# Side-chain changes in a nanobody designed against CitT

The target is the transcriptional regulatory protein CitT from Halalkalibacterium halodurans.

Target sequence: MTKLYKVLIIEDDFRVAQIQEQMVNDHPYFHVISTCRTGGEALDYLSEKAAALDLILLDVYIPDVKGLELLWAIREKFRDVDIMMVTAAKEVDTVQEALRGGIIDYLLKPVQKEVLHQRLDAYVQKRELFGERRQVSQEELDQLRQVQVRVQVGETPLPKGIDRLTLEKVVNALEEAETQGLTAMEGARLIGASRSTVRRYFEYLIHTKKAKAEVNYGDVGRPERRYFLC

Starting nanobody, numbered sequentially along the chain: EVQLVESGGGLVQPGGSLTLSCAASGFTFSKRALAWYRQAPGKKRELVAGITTGGPTYYADSVKGRFTISRDNAKNSVYLQMNSLRAEDTAVYYCARFGPYDWTSDFDYWGQGTLVTVSS

Co-folded model of the target and the binder:
């Protein structure tokens, strides 16, 4: 019933690997079973253990690898393992090449735990959609495509519940906050709307890649999200 | 109150073996990643091996295949098995605890170190 997805992290910095491992292991359906520091280590590990893996978290910047050569080597030899990029590499050519490699997602460091978990949730939903089925319906395929279309929101109609005027006010507030960002509470005070309304607009901007969120420990004992314009 | 106490260092011939131990106290051992670092005279401290809370291990290229890190959560201890020792492995070896989990995390506590000398 509940599948535990097995994860390999390929990351050359032990500190970053530990942080990623903890974020993944905090998700109830995922567990990191190994880490590799180099491309050679990764290929050796996969030669023995690829059948035991579901997902690879792959960094572009690995000591013995030029560009995306490791991604292509994995795709050539281990086609059944899914790959999510988690990397500081943000050059358009690199991102486009990775996307052509059939990766399931591309996440830029530093990755917030909540964002990673949302993407892991999406991965689980896609895996459960296919399950052990031998066939899919067009409706099921359309569900996957509708998620992709919504990611391109900058050129699509606004979704239900998002008003153009209010959205402009939210964007302007984020622009004025610059590097400080805003919490949903701070945004609510500035715009004169409820916290839940402002959070909905902030999350829409994150979904459309026009904003980002970070966890802030500074104001209360509980972490609270701060939102920033990209 | 936090302590990391290394032991097991000493003089060994090239090709020999040595086991380092690090006894930990003053914190919940099973919830922290541990690592071994080393520092040779005149050089900066370098990561040798790490072990995460979940058990995955990490090794520097210079020691991979020769050294093995392990942990025993029941004994609050982390170990470094060093085989096929070379003169360039001569260093003071330190046990280190990884800090609280967030993107600013780094190693936050270090032991006193134990000397390993590899010489004929």
């Amino acid at each position: 019933m509940t599948k535990l997805y097995k994860v390999l992290i390929i990351e050359d910095d032990f500190r970053v690997a530990q942080i990623q491992e903890q974020m993944v292991n905090d998700h109830p359906y995922f567990h990191v079973i190994s880490t590799c520091r180099t491309g050679g280590e990764a290929l050796d590990y996969l030669s023995e253990k690829a059948a035991a893996l579901d997902l690879i978290l792959l960094d572009v910047y690995i000591p013995d690898v030029k560009g995306l050569e490791l991604l292509w080597a994995i795709r050539e030899k281990f086609r059944d393992v899914d790959i999510m990029m988690v990397t500081a590499a943000k050059e358009v050519d690199t991102v486009q090449e990775a996307l052509r490699g059939g990766i399931i997602d591309y996440l830029l460091k530093p990755v917030q735990k909540e964002v990673l978990h949302q993407r892991l949730d999406a991965y689980v939903q896609k895996r459960e959609l296919f399950g052990e089925r031998r066939q899919v319906s067009q409706e099921e395929l359309d569900q996957l495509r509708q998620v992709q279309v919504r990611v391109q929101v900058g050129e699509t109609p606004l979704p239900k519940g998002i008003d153009r005027l209010t959205l402009e006010k939210v964007v302007n507030a984020l622009e004025e906050a610059e590097t400080q960002g805003l919490t949903a509470m701070e945004g609510a005070r500035l715009i004169g709307a409820s916290r839940s309304t402002v959070r909905r607009y902030f999350e829409y901007l994150i979904h459309t890649k026009k904003a980002k969120a970070e966890v802030n420990y500074g104001d209360v004992g509980r972490p609270e999200r701060r939102y920033f314009l990209c | 109150e936090v302590q990391l106490v290394e032991s097991g260092g000493g003089l060994v011939q090239p090709g020999g073996s040595l086991t380092l131990s690090c006894a930990a106290s003053g914190f919940t051992f099973s919830k922290r990643a541990l690592a071994w670092y080393r520092q040779a005279p005149g050089k900066k401290r370098e990561l040798v091996a790490g072990i995460t809370t979940g058990g995955p291990t990490y090794y520097a290229d210079s020691v991979k295949g020769r050294f093995t890190i392990s942990r025993d959560n029941a004994k609050n201890s982390v170990y470094l098995q060093m085989n096929s020792l070379r003169a360039e492995d001569t260093a003071v070896y330190y046990c280190a605890r990884f800090g609280p989990y967030d993107w600013t995390s780094d190693f936050d506590y270090w032991g006193q170190g134990t000397l390993v000398t590899v010489s004929s």

All structures and binding outcomes described here are computed predictions, not measurements.

## 1. Positions 54 and 58

The first step changes G to D at position 54 and Y to D at position 58, both in the binder's CDR2. The starting design, which serves as the reference, has no reliable placement on CitT, so neither residue has assignable contacts. For this binder, the pair is predicted to hinder binding. The variant also lacks a credible pose, leaving the result unexplained, and the reference stands.

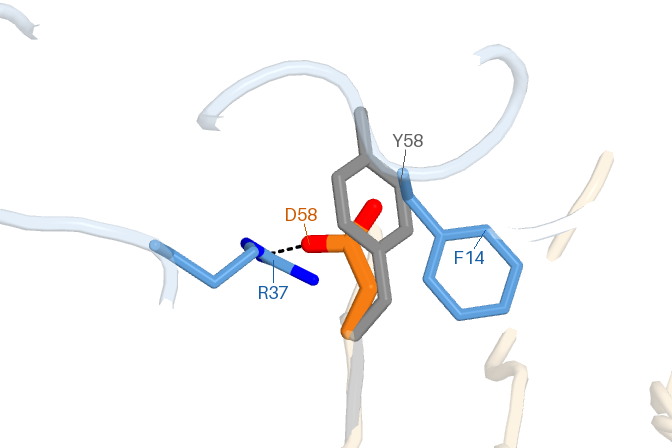
Y to D at position 58 near target F14 and R37, with the old binder laid onto the new pose (old side chain gray, new orange, target residues blue). In every panel, a dashed line is a polar contact in that particular model; only those that persist from model to model count as bonds in the text.

## 2. Positions 32 and 53

This step changes R to Y at position 32 in CDR1 and T to S at position 53 in CDR2, again without known prior contacts. Introducing both gives an improvement in predicted binding.

A defined pose appears, in which binder S53 forms backbone and side-chain hydrogen bonds with target Q18, while binder Y32 makes no consistent contact. This suggests a role for the serine, although the step does not separate the changes. Both enter the reference.

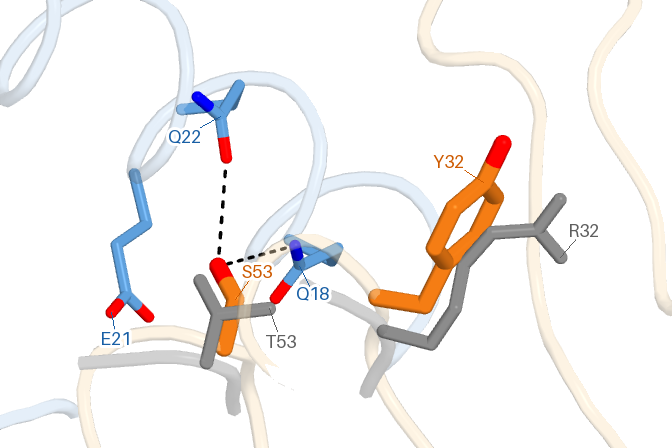
T to S at position 53 and R to Y at position 32, with target Q18, E21 and Q22.

## 3. Positions 50 and 53

Here G to A at position 50 accompanies S to T at position 53. The glycine only grazes target F14, and the serine hydrogen-bonds to target Q18. In this mutant, predicted binding is greatly diminished. No dependable pose remains, and both changes are dropped. Each adds a methyl group, and either could crowd the interface.

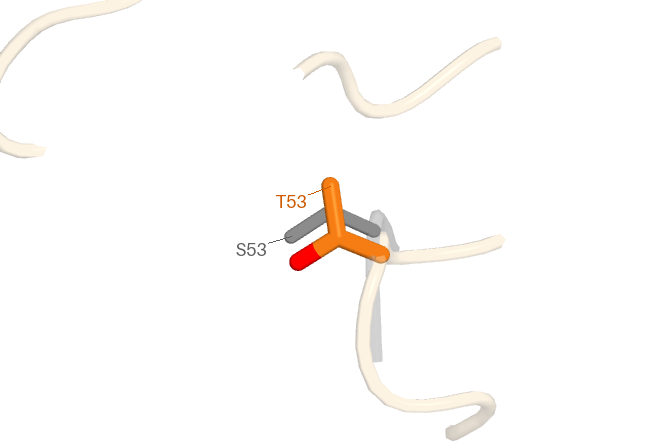
S to T at position 53, with the old binder laid onto the new pose and no target residue near enough to draw.

## 4. Positions 53 and 107

S to T at position 53 is now paired with F to L at position 107 in CDR3. The serine bonds to target Q18, and the phenylalanine rests against target F14 and R15. With this pair, modelled binding suffers severely. The binder's placement becomes uncertain, and the reference is kept. Leucine may fit poorly where a flat ring lay, but the threonine could equally be responsible.

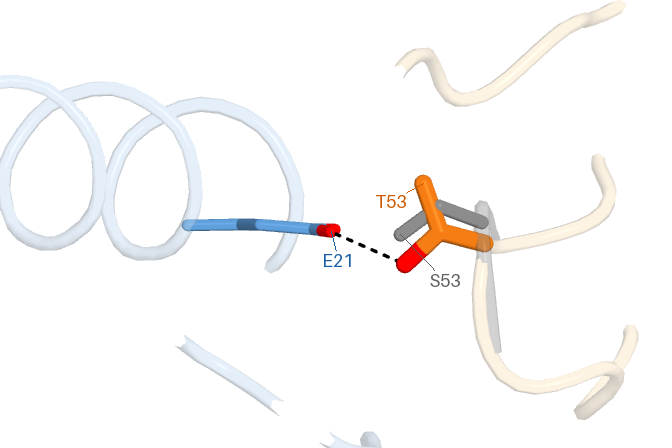
S to T at position 53 near target E21, with the old binder superposed on the new pose.

## 5. Valine at position 105

The single change is S to V at position 105, a CDR3 site with no persistent target contact. Valine is predicted to hinder binding greatly. The complex loses its defined arrangement, and the change is discarded. The contacts offer no explanation, though valine's branching next to the backbone may disturb the loop.

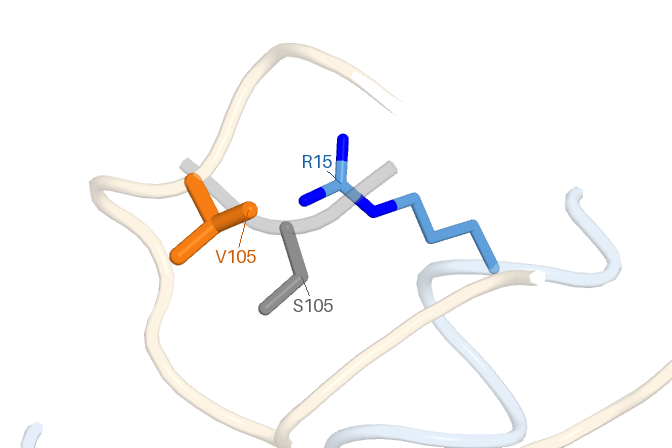
S to V at position 105, with target R15.

## 6. Aspartate at position 105

The same unengaged serine changes from S to D at position 105. Introducing aspartate brings a decline in computed binding, so serine stays.

Binder D105 lies against target R15, forming a salt bridge and a backbone hydrogen bond. Binder K31, F98 and Y101 gain contacts with target Q22, F14 and M23, respectively. However, binder T52 loses its packing against target Q18 and E21, and binder Y58 leaves target A17. These losses, or the cost of stripping water from a carboxylate, may outweigh the salt bridge.

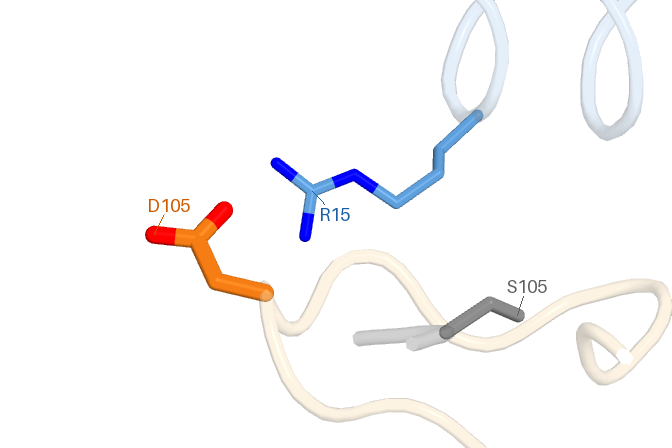
S to D at position 105 beside target R15, with the old binder laid onto the new pose.

## 7. Positions 53 and 98

This step combines S to T at position 53 with F to W at position 98. The serine bonds to target Q18, while the CDR3 phenylalanine sits against the helical target residues R15, Q18 and I19. The mutant's predicted binding is sharply diminished.

No trustworthy pose results, and neither change is kept. Tryptophan may be too large, but every variant restoring T53 has lost its pose, which implicates the threonine without isolating it.

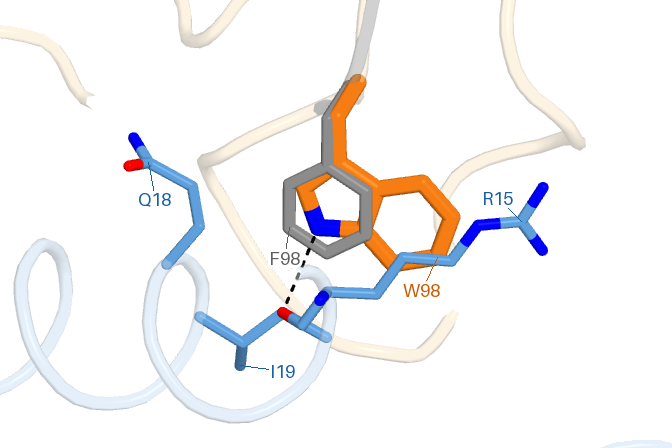
F to W at position 98 with target R15, Q18 and I19, the old binder overlaid on the new pose.

## 8. Leucine at position 105

The next change is S to L at position 105, where the serine still has no steady partner. With leucine, predicted binding improves, and the variant becomes the reference.

Binder L105 forms a backbone hydrogen bond with target R15 and packs against target R15 and V16. Binder T52, P56 and Y58 give up packing with target E21, S34 and A17, respectively. Aspartate also makes the backbone bond, so the benefit plausibly comes from nonpolar contact extending to target V16. Unlike valine, leucine branches farther from the backbone, which may let it reach that surface without straining the loop.

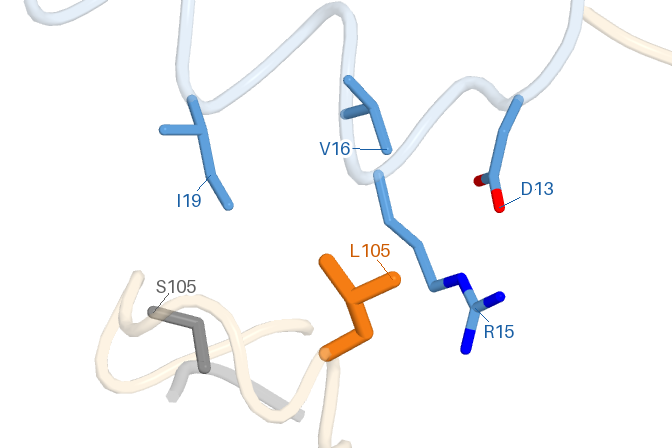
S to L at position 105 with target D13, R15, V16 and I19, the old binder overlaid on the new pose.

## 9. Position 56

In CDR2, P to T at position 56 replaces a proline that leans on target T35. For this binder, threonine is predicted to help binding, and it is carried forward.

Binder T56 preserves that contact and adds a hydrogen bond to target E21, against which binder T52 packs once more. The likely advantage is a hydroxyl that can donate to the carboxylate, as proline cannot.

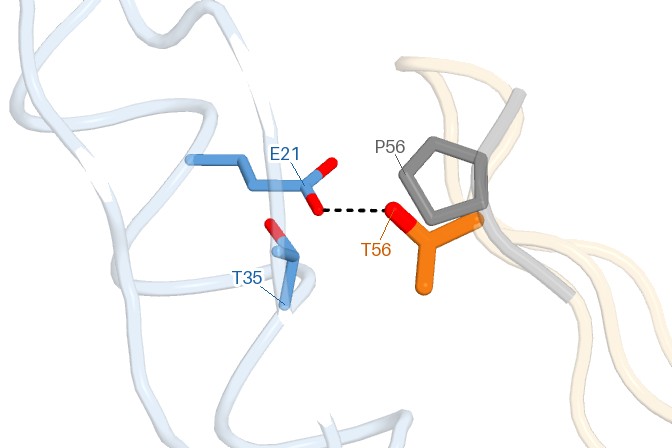
P to T at position 56, with target E21 and T35.

## 10. Positions 57 and 100

The changes are T to W at position 57 and P to L at position 100. The threonine has a backbone hydrogen bond with target R37, and the proline lies against target Q22. Introducing them produces essentially no shift in predicted binding, and the reference is retained.

Binder W57 keeps the bond and adds packing against target R37, whereas binder L100 only brushes target Q22. Binder K31, T104 and D108 gain contacts with target Q22, G192 and R189, respectively. Meanwhile, binder T52 stops packing against target E21, and binder S53 loses a hydrogen bond to target Q22. Gains and losses may cancel.

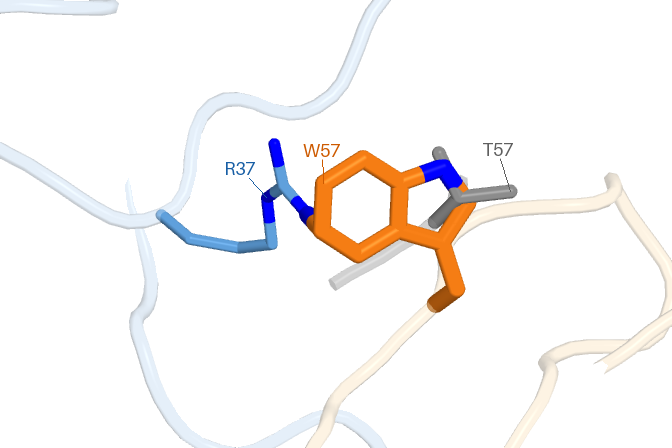
T to W at position 57, with target R37.

## 11. Position 52

T to S at position 52 alters a CDR2 residue that nestles among target F14, Q18 and E21 and hydrogen-bonds to the last. In the mutant, modelled binding is greatly diminished. The pose becomes unreliable, and threonine is retained. Because serine keeps the hydroxyl, the missing methyl group probably matters, either filling space or orienting the hydrogen bond.

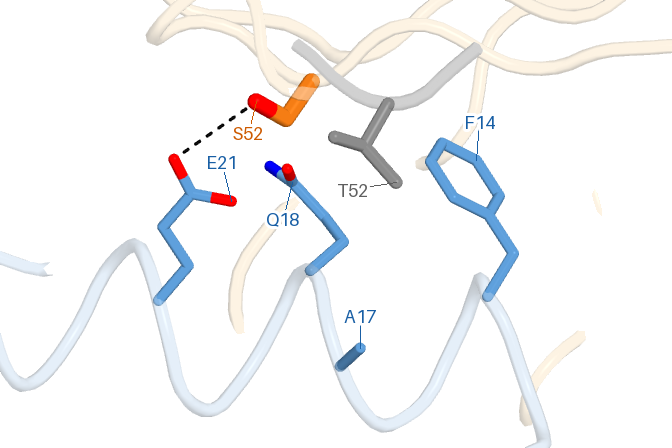
T to S at position 52, with target F14, A17, Q18 and E21.

## 12. Position 32

Y to T at position 32 removes a ring that hardly reaches target Q18. With this change, predicted binding suffers, and tyrosine stays.

The threonine is equally marginal. Binder K31 gains a backbone hydrogen bond to target Q22, but binder S53 loses its bond to that residue, and binder T52 loses packing against target Q18 and E21. The tyrosine may therefore act indirectly, by supporting neighboring loops.

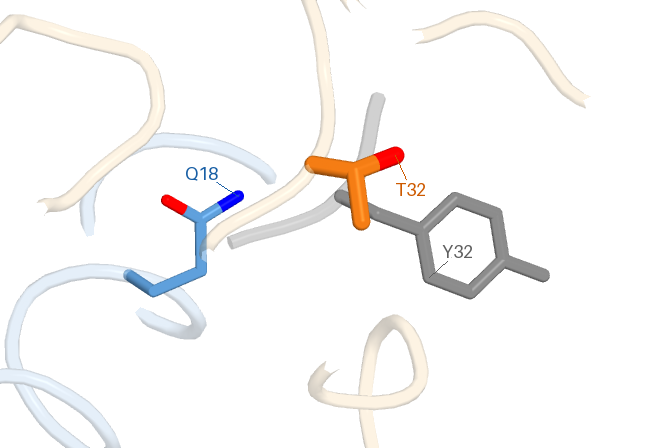
Y to T at position 32, with target Q18.

## 13. Positions 33 and 58

This step makes A to H at position 33 and Y to I at position 58. The alanine fits against target F14 and Q18. The tyrosine contacts target D12, D13, F14 and R37 and hydrogen-bonds to the backbone of target E11. Introducing the pair gives a steep decline in predicted binding.

No convincing pose survives, and both are rejected. Histidine may overfill a tight space, and isoleucine lacks both ring and hydroxyl, but their effects cannot be separated.

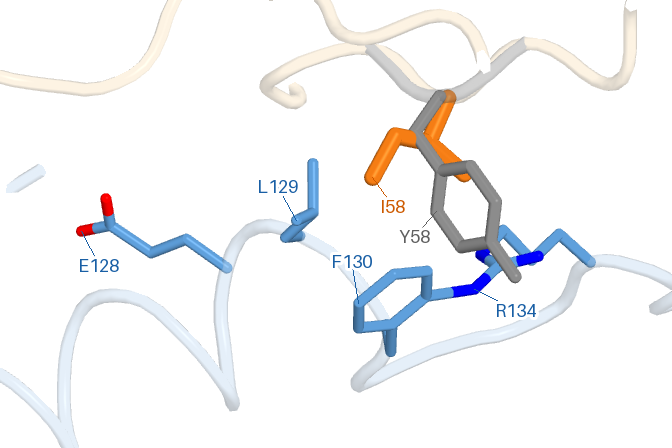
Y to I at position 58 with target E128, L129, F130 and R134, the old binder laid onto the new pose.

## 14. Position 107

F to K at position 107 replaces the ring adjoining target F14 and R15. The mutant's expected binding is greatly diminished, and the reference stands. The binder can no longer be placed with confidence, possibly because lysine removes aromatic packing and puts a positive charge beside the arginine.

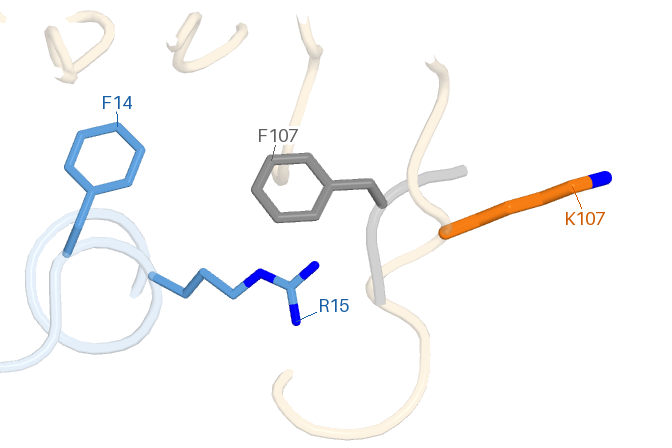
F to K at position 107, with target F14 and R15.

## What the predictions favor

The best design is that of step 9, carrying Y32, S53, T56 and L105. Its predicted binding is far better than that of the start, and its modelled interface is moderately confident.

Final sequence: EVQLVESGGGLVQPGGSLTLSCAASGFTFSKYALAWYRQAPGKKRELVAGITSGGTTYYADSVKGRFTISRDNAKNSVYLQMNSLRAEDTAVYYCARFGPYDWTLDFDYWGQGTLVTVSS

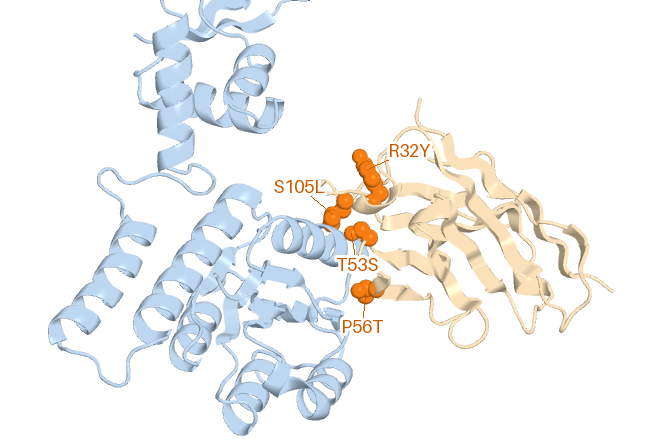
The whole final complex, with the target pale blue, the binder pale orange and side chains that differ from the start as orange spheres.

The predictions favor close nonpolar packing along the target helix bearing F14, R15, V16 and I19. Binder A33, A35, L47, Y58 and F107 surround target F14, with binder F98 alongside and leucine preferred at position 105. Binder Y101 and W103 extend the interface toward target D26 and V111, respectively, although neither is varied.

Target Q18, E21 and Q22 appear to suit small hydroxyl-bearing side chains in CDR2: threonine at 52 and 56, and probably serine at 53. Tyrosine is favored over threonine at binder position 32 despite little direct contact.

The predictions argue against serine at binder position 52, valine or aspartate at 105, and lysine at 107. Threonine at 53, larger residues at 33, 50 or 98, and replacement of binder Y58 also look unfavorable, but that evidence comes only from combined changes.